The target is a bacterial DUF5655 domain-containing protein.

Target sequence: MAVDPDHGVEEFFDGSTEGLALYNAVAEAIAGIGAASVRVSKSQIAFRRGRGFAYVWRPGRYVDSQVAAVLSFPLPRHVDSSRFKEVAHPAESVWMHHIELRDVADVDAEVRSWLTEAFNNAD

Starting binder: MSRIDEVLEALFRMARERVGTEPVSLEFLHEFLLGVLSMNGPDEELDDPEVIFQRFLEEMRRKQ

A model of the two together, with the target as the first chain:
């Protein structure tokens, strides 16, 4: 029987109510975009539509950081925005954008628009 | 345990071995790896950690 994704997510955040609230805001935004599966690993939570199109992770699990959650997603272009803490370019057509989440309100219309692009590109 | 977790741990080990001789950021390494993961299909095929690490070093140099 498949593991309940909500149980794995709670374990991933291990007592971080702030991180879990931020994750839930992302999950609700993605649910409003379309159907996705969730895969929980030790290092990140992946939202998948065939491929992973959005990731939530905790930098403090592996490096010294106070950031409760980071939202990451691939786009086929480099988006220029001050909201991105980092943009990595692992392949010609993949720019991986990273946003530190500080408040559930950070998951706004602009973020939902980027997540929609990433979701559509994953198919 | 998972293949993804094992690859990340190997990549972090490689990064730590090079602190002081390469412009290595452990946080950026994870950020780069997520981009690599996003290209994987349902089969979750990942390159050898050494191949991924060399691509990461190239990206680090490019951003300098």
């Amino acid at each position: 029987m498949a593991v309940d994704p909500d149980h794995g997510v709670e374990e991933f955040f291990d007592g971080s109510t702030e991180g879990l609230a931020l994750y839930n805001a992302v999950a609700e935004a993605i649910a409003g975009i379309g159907a996705a599966s969730v895969r929980v690993s030790k290092s990140q939570i992946a939202f998948r539509r065939g491929r992973g199109f959005a990731y939530v992770w905790r930098p403090g699990r592996y490096v010294d950081s106070q950031v409760a959650a980071v939202l990451s997603f691939p786009l086929p272009r480099h988006v220029d925005s001050s909201r991105f803490k980092e943009v990595a370019h692992p392949a010609e057509s993949v720019w991986m954008h990273h946003i530190e989440l500080r408040d559930v309100a950070d998951v706004d219309a602009e973020v939902r628009s980027w997540l929609t692009e990433a979701f559509n590109n994953a198919d | 345990m998972s293949r993804i977790d094992e690859v990340l741990e190997a990549l972090f080990r490689m990064a730590r071995e090079r602190v002081g001789t390469e412009p290595v950021s452990l946080e950026f390494l994870h950020e780069f790896l997520l981009g690599v993961l996003s290209m994987n299909g349902p089969d979750e095929e990942l390159d050898d950690p050494e191949v991924i690490f060399q691509r990461f070093l190239e990206e680090m140099r490019r951003k300098q």

All structures and binding effects described here come from computation, not measurement.

## Step 1: p.Pro42Glu

If the binder is given p.Pro42Glu, it is predicted to bind the target better. Pro42, in a loop, only grazes target Arg48, while glutamate brushes both Arg39 and Arg48, so charge attraction plausibly explains the gain. This variant becomes the parent sequence, the best so far and the basis for further mutation.

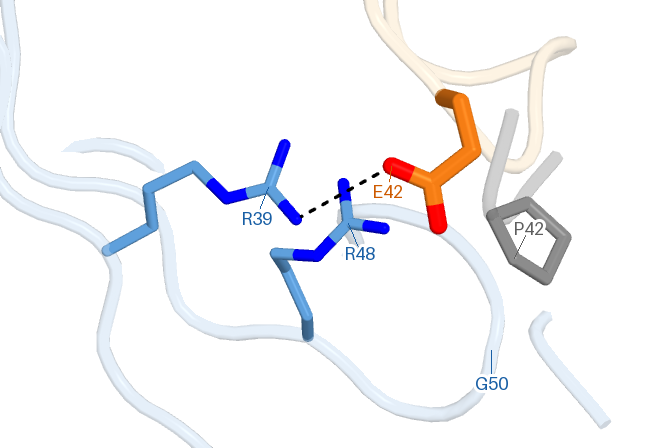
p.Pro42Glu, with the old side chain gray, the new one orange, and target Arg39, Arg48 and Gly50 blue. Here and below, any dashes link polar atoms that lie close in one sampled model; only those that persist from model to model count as bonds in the text.

## Step 2: p.Glu27His/p.Glu31Pro

The p.Glu27His/p.Glu31Pro variant, modelled with the target, is seemingly a weaker binder and is set aside. In helix 2, position 27 trades a salt bridge to target Lys85 and packing on Trp57 for contact with Val63. Binder Pro31 keeps target His98 and adds Trp57, but proline lacks a backbone amide hydrogen and may strain the helix.

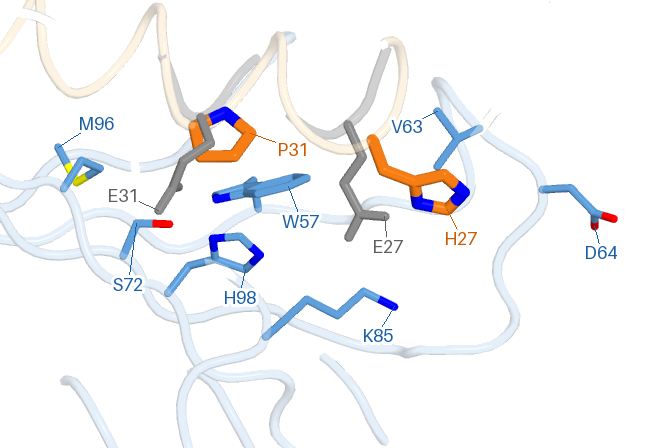
p.Glu27His/p.Glu31Pro near target Trp57, Val63, Lys85 and His98.

## Step 3: p.Leu34Met

The p.Leu34Met variant looks, in prediction, like a worse binder than the parent sequence. Leu34 in helix 2 rests against target Gln44, Tyr55 and Trp57; methionine keeps these and reaches Ser72. Its flexible chain may cost more to immobilize, and binder His30 loses target Tyr62. Leucine stays.

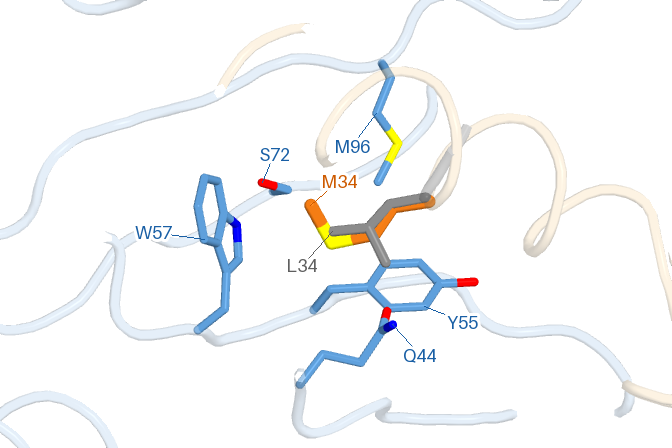
p.Leu34Met among target Gln44, Tyr55, Trp57 and Ser72.

## Step 4: p.Phe32Met/p.Leu34Met

The pair p.Phe32Met/p.Leu34Met greatly weakens predicted binding and is dropped. Phe32 in helix 2 covers target Ala88 and Pro90, whereas methionine finds no lasting partner. Binder residue 34 leaves target Gln44 and Tyr55 for Glu86 and His98. The loss exceeds that of p.Leu34Met alone, suggesting that the ring matters.

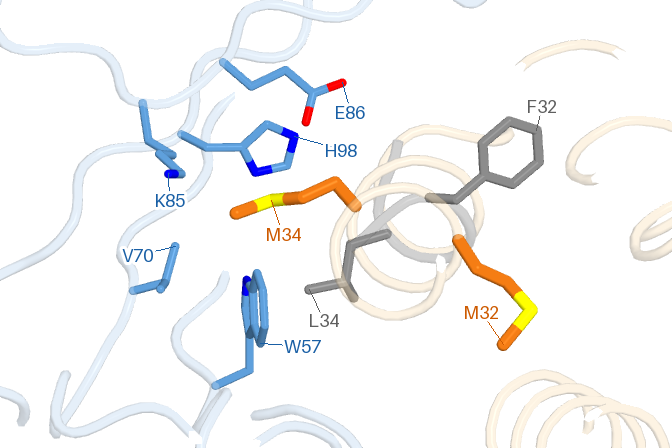
p.Phe32Met/p.Leu34Met near target Trp57, Glu86 and His98, with the old binder laid onto the new pose.

## Step 5: p.Phe32Tyr/p.Gly35Phe

After p.Phe32Tyr/p.Gly35Phe, the binder is expected to hold the target far more loosely than the parent sequence, which is retained. Gly35 in helix 2 skims target Pro90, Val94 and Met96. Phenylalanine there meets Pro90, but the binder shifts, its Tyr32 has no stable contact, and its Phe28 leaves target Glu86 and Ala88. Added bulk probably displaces the helix.

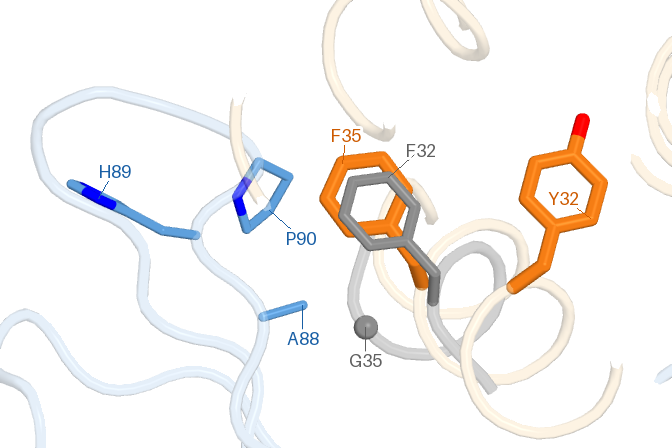
p.Phe32Tyr/p.Gly35Phe near target Ala88, His89 and Pro90, with the old binder laid onto the new pose.

## Step 6: p.Phe12Ile/p.Phe28Asp

With p.Phe12Ile/p.Phe28Asp, the modelled association seems to deteriorate, so both phenylalanines stay. In helix 1, Ile12 scarcely reaches target Tyr62, on which the ring rests. In helix 2, Asp28 replaces packing against target Glu86 and Ala88 with a negative charge beside Glu86. Lost packing and repulsion may both contribute.

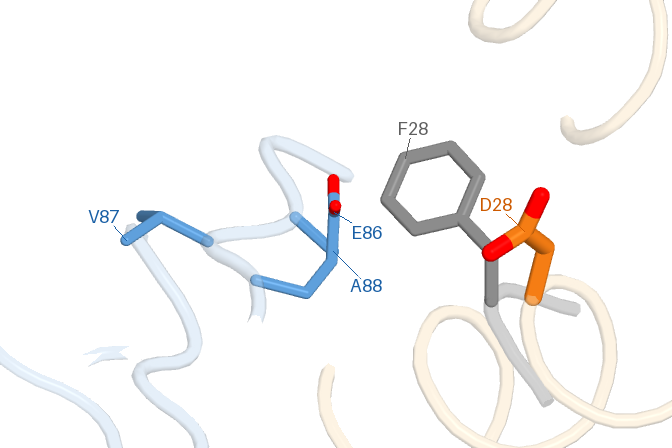
p.Phe28Asp beside target Glu86, Val87 and Ala88.

## Step 7: p.Val36Ala

Given p.Val36Ala, the binder is predicted to bind worse, and valine is kept. Either side chain at this helix 2 position only brushes target Pro90, so the contacts do not explain the loss.

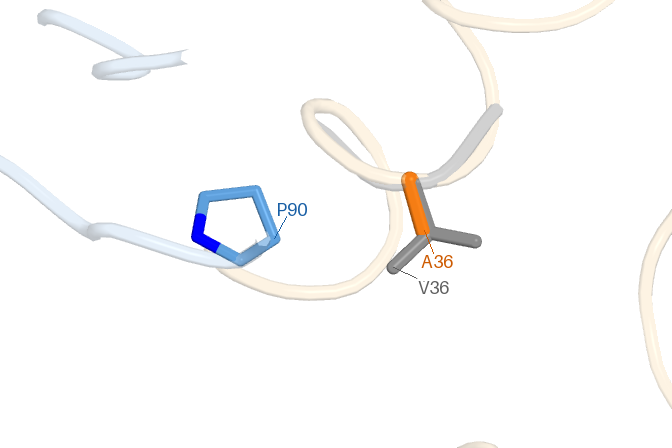
p.Val36Ala beside target Pro90.

## Step 8: p.Leu8Tyr

The p.Leu8Tyr variant, modelled in the complex, seems about equal as a binder, and the parent sequence stands. Leu8 in helix 1 lies against target Tyr62; tyrosine instead touches Ser43 and hydrogen-bonds to Gln44. Binder His30 loses its own bond to target Gln44, so the changes may cancel.

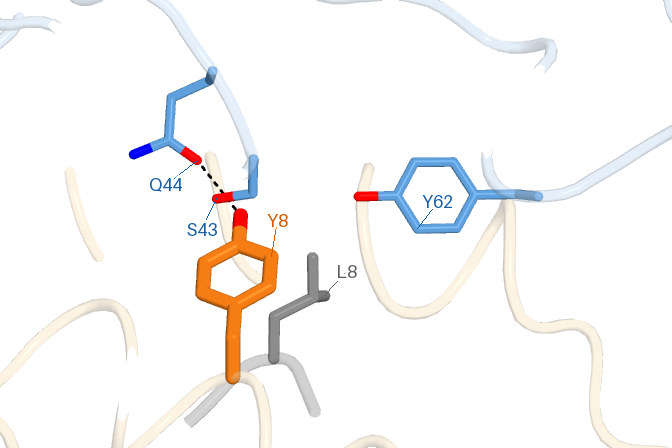
p.Leu8Tyr with target Ser43, Gln44 and Tyr62.

## Step 9: p.Leu34Phe

The p.Leu34Phe variant looks like a far worse binder in the model and is not kept. The ring retains leucine's partners and adds target Met96 and His98, but binder Glu27 loses target Trp57, and binder His30 loses target Ser43 and Gln44. As with methionine, a larger residue appears to gain contacts at its neighbours' expense.

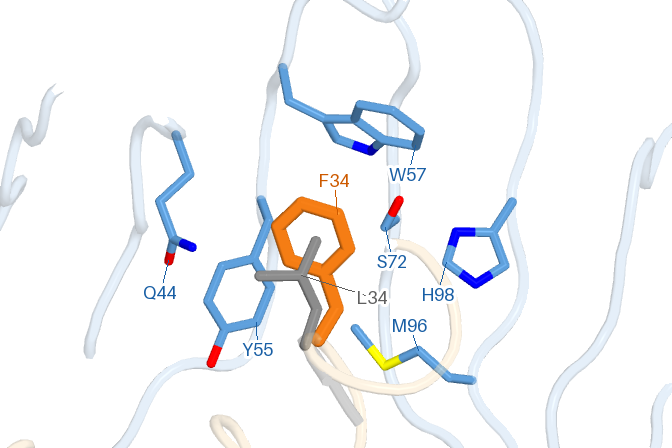
p.Leu34Phe among target Gln44, Tyr55, Trp57, Met96 and His98.

## Step 10: p.His30Tyr/p.Glu31Gln

The pair p.His30Tyr/p.Glu31Gln sharply weakens computed binding and is discarded. In helix 2, His30 hydrogen-bonds to target Gln44, whereas tyrosine bonds to the backbone of Ser43. Binder Gln31 keeps target His98 and adds a bond to Ser72. Binder Leu34 also loses target Gln44, so disruption there may matter, although neither mutation is tested alone.

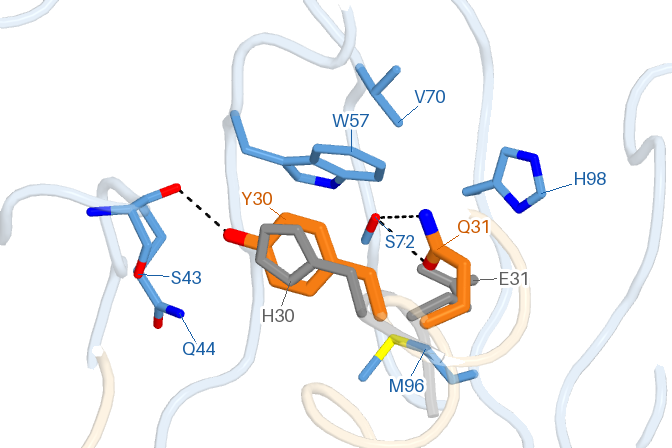
p.His30Tyr/p.Glu31Gln near target Ser43, Gln44, Trp57, Ser72 and His98.

## Step 11: p.Gly35Leu

After p.Gly35Leu, the binder's predicted hold is far looser, and glycine stays. No reliable bound arrangement emerges, so the new contacts are unknown. Together with step 5, this suggests that target Pro90, Val94 and Met96 leave no room for a large side chain.

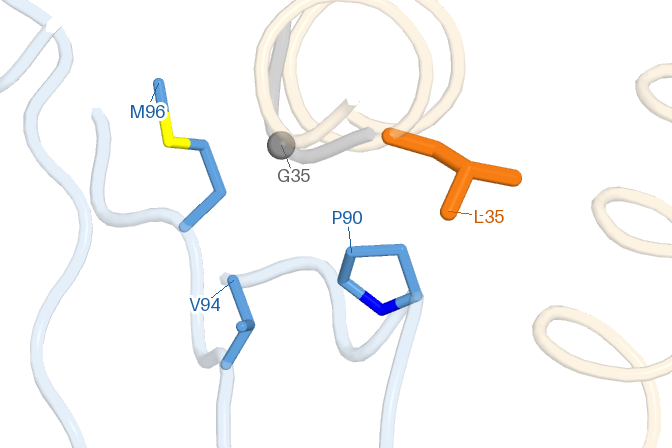
p.Gly35Leu laid onto the earlier design's pose, beside target Pro90, Val94 and Met96.

## Step 12: p.Glu59Met

With p.Glu59Met, the modelled association seems to improve. Glu59 in helix 3 touches target His89 and hydrogen-bonds to its backbone; methionine gives up that bond but lies across both Ala88 and His89. Binder Phe28 also gains target Val87. Broader nonpolar packing apparently outweighs the lost polar contacts, including those of binder Lys63 with target Glu86 and Val87. This variant becomes the parent sequence.

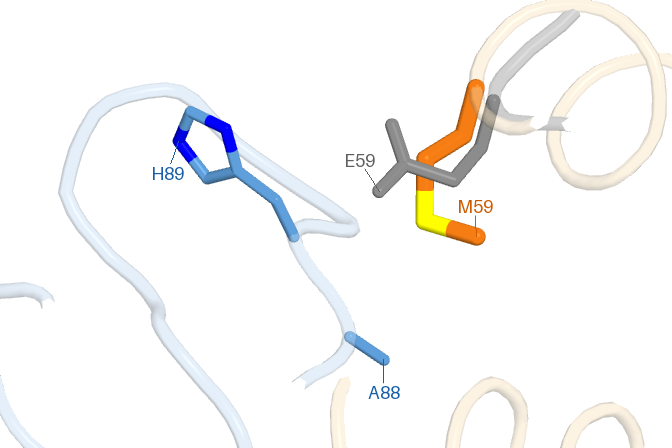
p.Glu59Met against target Ala88 and His89.

## Step 13: p.Glu42Pro

If the binder receives p.Glu42Pro, it is expected to bind far worse. In the current parent sequence, Glu42 forms salt bridges with target Arg39 and Arg48; proline merely touches Gly50. This reversal supports the charge explanation of step 1, and glutamate stays.

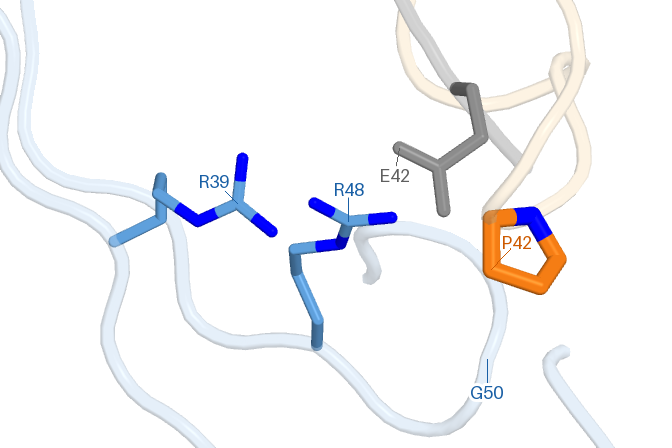
p.Glu42Pro near target Arg39, Arg48 and Gly50.

## Step 14: p.Phe12Met/p.Gly41Ser

The p.Phe12Met/p.Gly41Ser variant, as modelled, is a much weaker binder and is set aside. Binder Met12 still meets target Tyr62, and loop residue 41 keeps its backbone hydrogen bond to target Arg48, so these contacts do not explain the loss. The binder may need the ring at 12, glycine's backbone freedom at 41, or both.

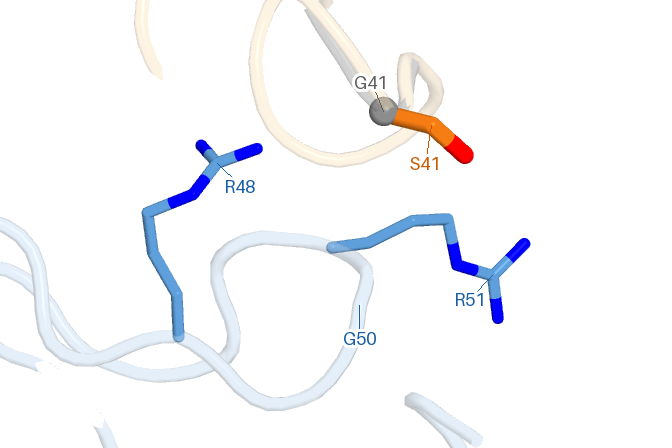
p.Gly41Ser near target Arg48, Gly50 and Arg51.

## Step 15: p.Met60Val

The p.Met60Val variant looks neither better nor worse in predicted binding. Neither residue at this helix 3 position has a persistent target contact, which fits the result. The parent sequence is unchanged.

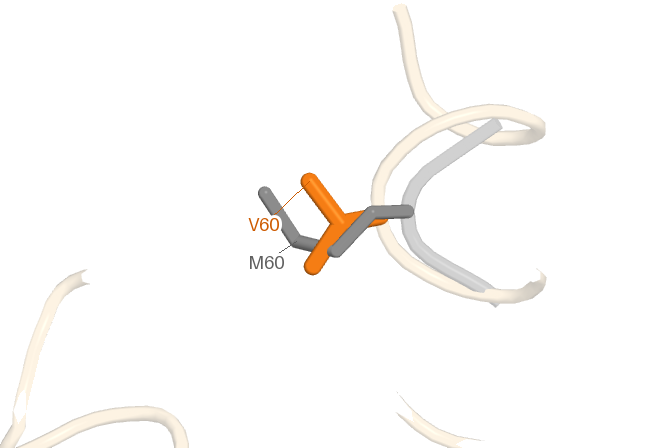
p.Met60Val, with no target residue close enough to draw.

## Step 16: p.Asp5His

The mutation p.Asp5His greatly weakens predicted binding and is dropped. Asp5 in helix 1 hydrogen-bonds to the backbone of target Lys42 and Ser43 and to the Ser43 side chain. Histidine keeps only the packing against target Lys42, and binder Glu9 loses its salt bridge to that lysine. A compact carboxylate seems to suit this cluster of donors.

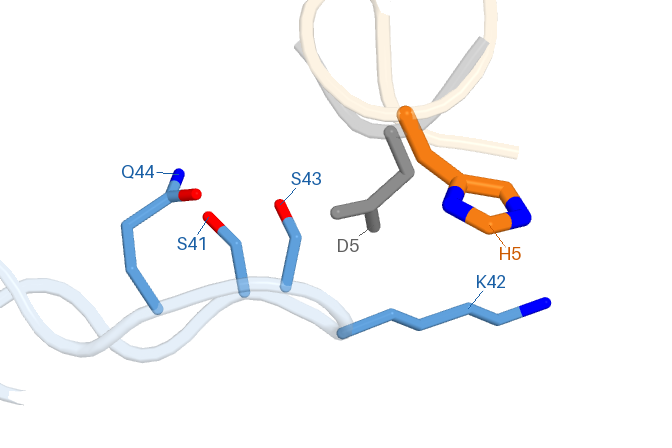
p.Asp5His beside target Ser41, Lys42, Ser43 and Gln44.

## Step 17: p.Glu31Val/p.Leu37Asp

After p.Glu31Val/p.Leu37Asp, the binder is computed to hold the target more tightly. Position 31 gives up hydrogen bonds to target Ser72 and His98, and valine nestles against Trp57, Met96 and His98, perhaps avoiding the cost of burying a charge. Further along helix 2, Asp37 replaces packing on target Tyr55 with a hydrogen bond, while binder Glu27 gains a bond to target His98. Neither mutation can be credited alone, and both enter the parent sequence.

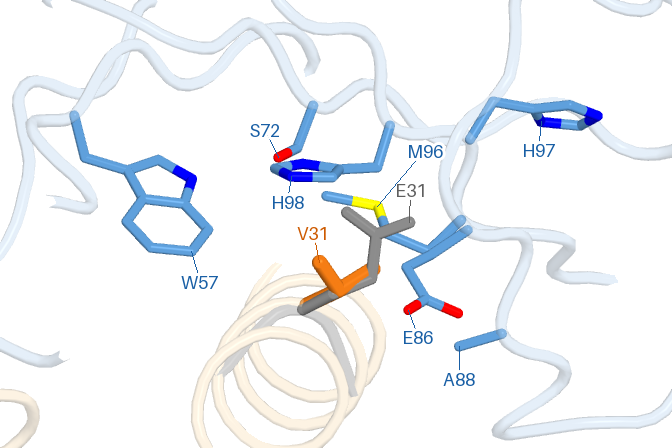
p.Glu31Val among target Trp57, Ser72, Met96 and His98.

## Step 18: p.Phe28Met/p.Val31Tyr

With p.Phe28Met/p.Val31Tyr, the predicted association deteriorates greatly, and the pair is rejected. Binder Tyr31 leaves target Trp57 but packs widely and hydrogen-bonds to the backbone of Glu86, Met96, His97 and His98. Meanwhile, binder residue 28 loses target Val87, and binder Phe32 loses target Ala88. Crowding by tyrosine or removal of the Phe28 ring may outweigh the new contacts.

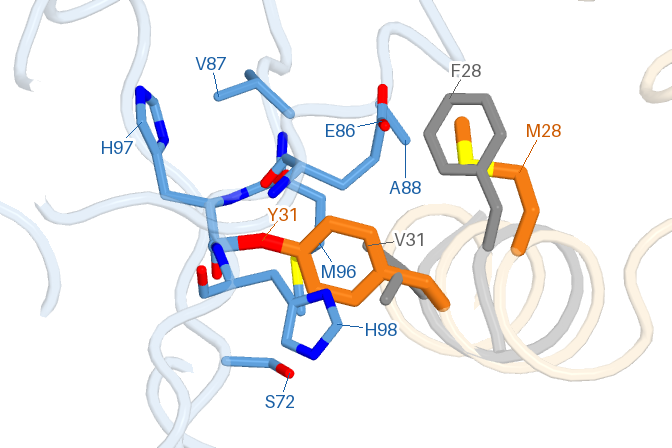
p.Phe28Met/p.Val31Tyr near target Glu86, Val87, Ala88, Met96 and His98.

## The resulting design

The best design overall is that of step 17. It carries p.Glu31Val/p.Leu37Asp/p.Pro42Glu/p.Glu59Met and is predicted to bind far better than the starting binder, with a confidently modelled interface.

Final binder: MSRIDEVLEALFRMARERVGTEPVSLEFLHVFLLGVDSMNGEDEELDDPEVIFQRFLEMMRRKQ

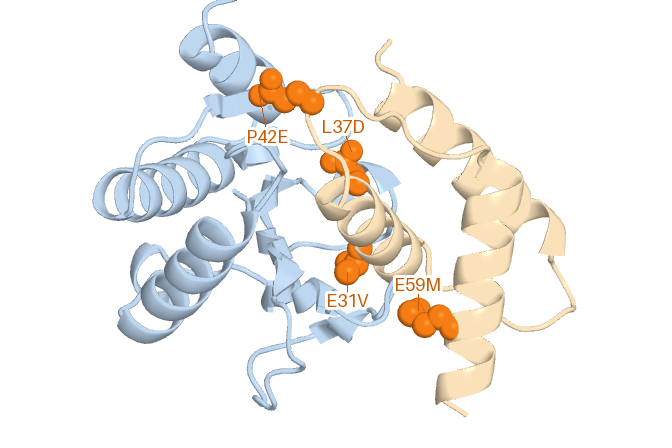
The final complex, with the target pale blue, the binder pale orange and side chains that differ from the start as orange spheres.

The predictions favor an interface built around a closely fitted helix 2. Binder Leu34 suits target Gln44, Tyr55 and Trp57 better than methionine or phenylalanine, Gly35 appears to allow close approach at target Pro90, and Val36 is preferred to alanine. Paired mutations, which are less conclusive, support binder Phe28 and Phe32 around target Ala88, binder Glu27 opposite target Lys85, and binder His30 bonded to target Gln44. They also favor a compact, nonpolar valine at 31 together with aspartate at 37 facing target Tyr55.

Outside that helix, the models favor carboxylates at binder position 5, for target Lys42 and Ser43, and at position 42, for target Arg39 and Arg48. Methionine at 59 covers target Ala88 and His89, and binder Phe12 and Gly41 are best retained, while positions 8 and 60 tolerate the substitutions tried. The predictions argue against bulk at binder positions 34 and 35 and, less directly, against proline or tyrosine at 31 and a negative charge at 28. Extra contacts at one position are not favored when they come at the cost of the packing and hydrogen bonds of these key residues.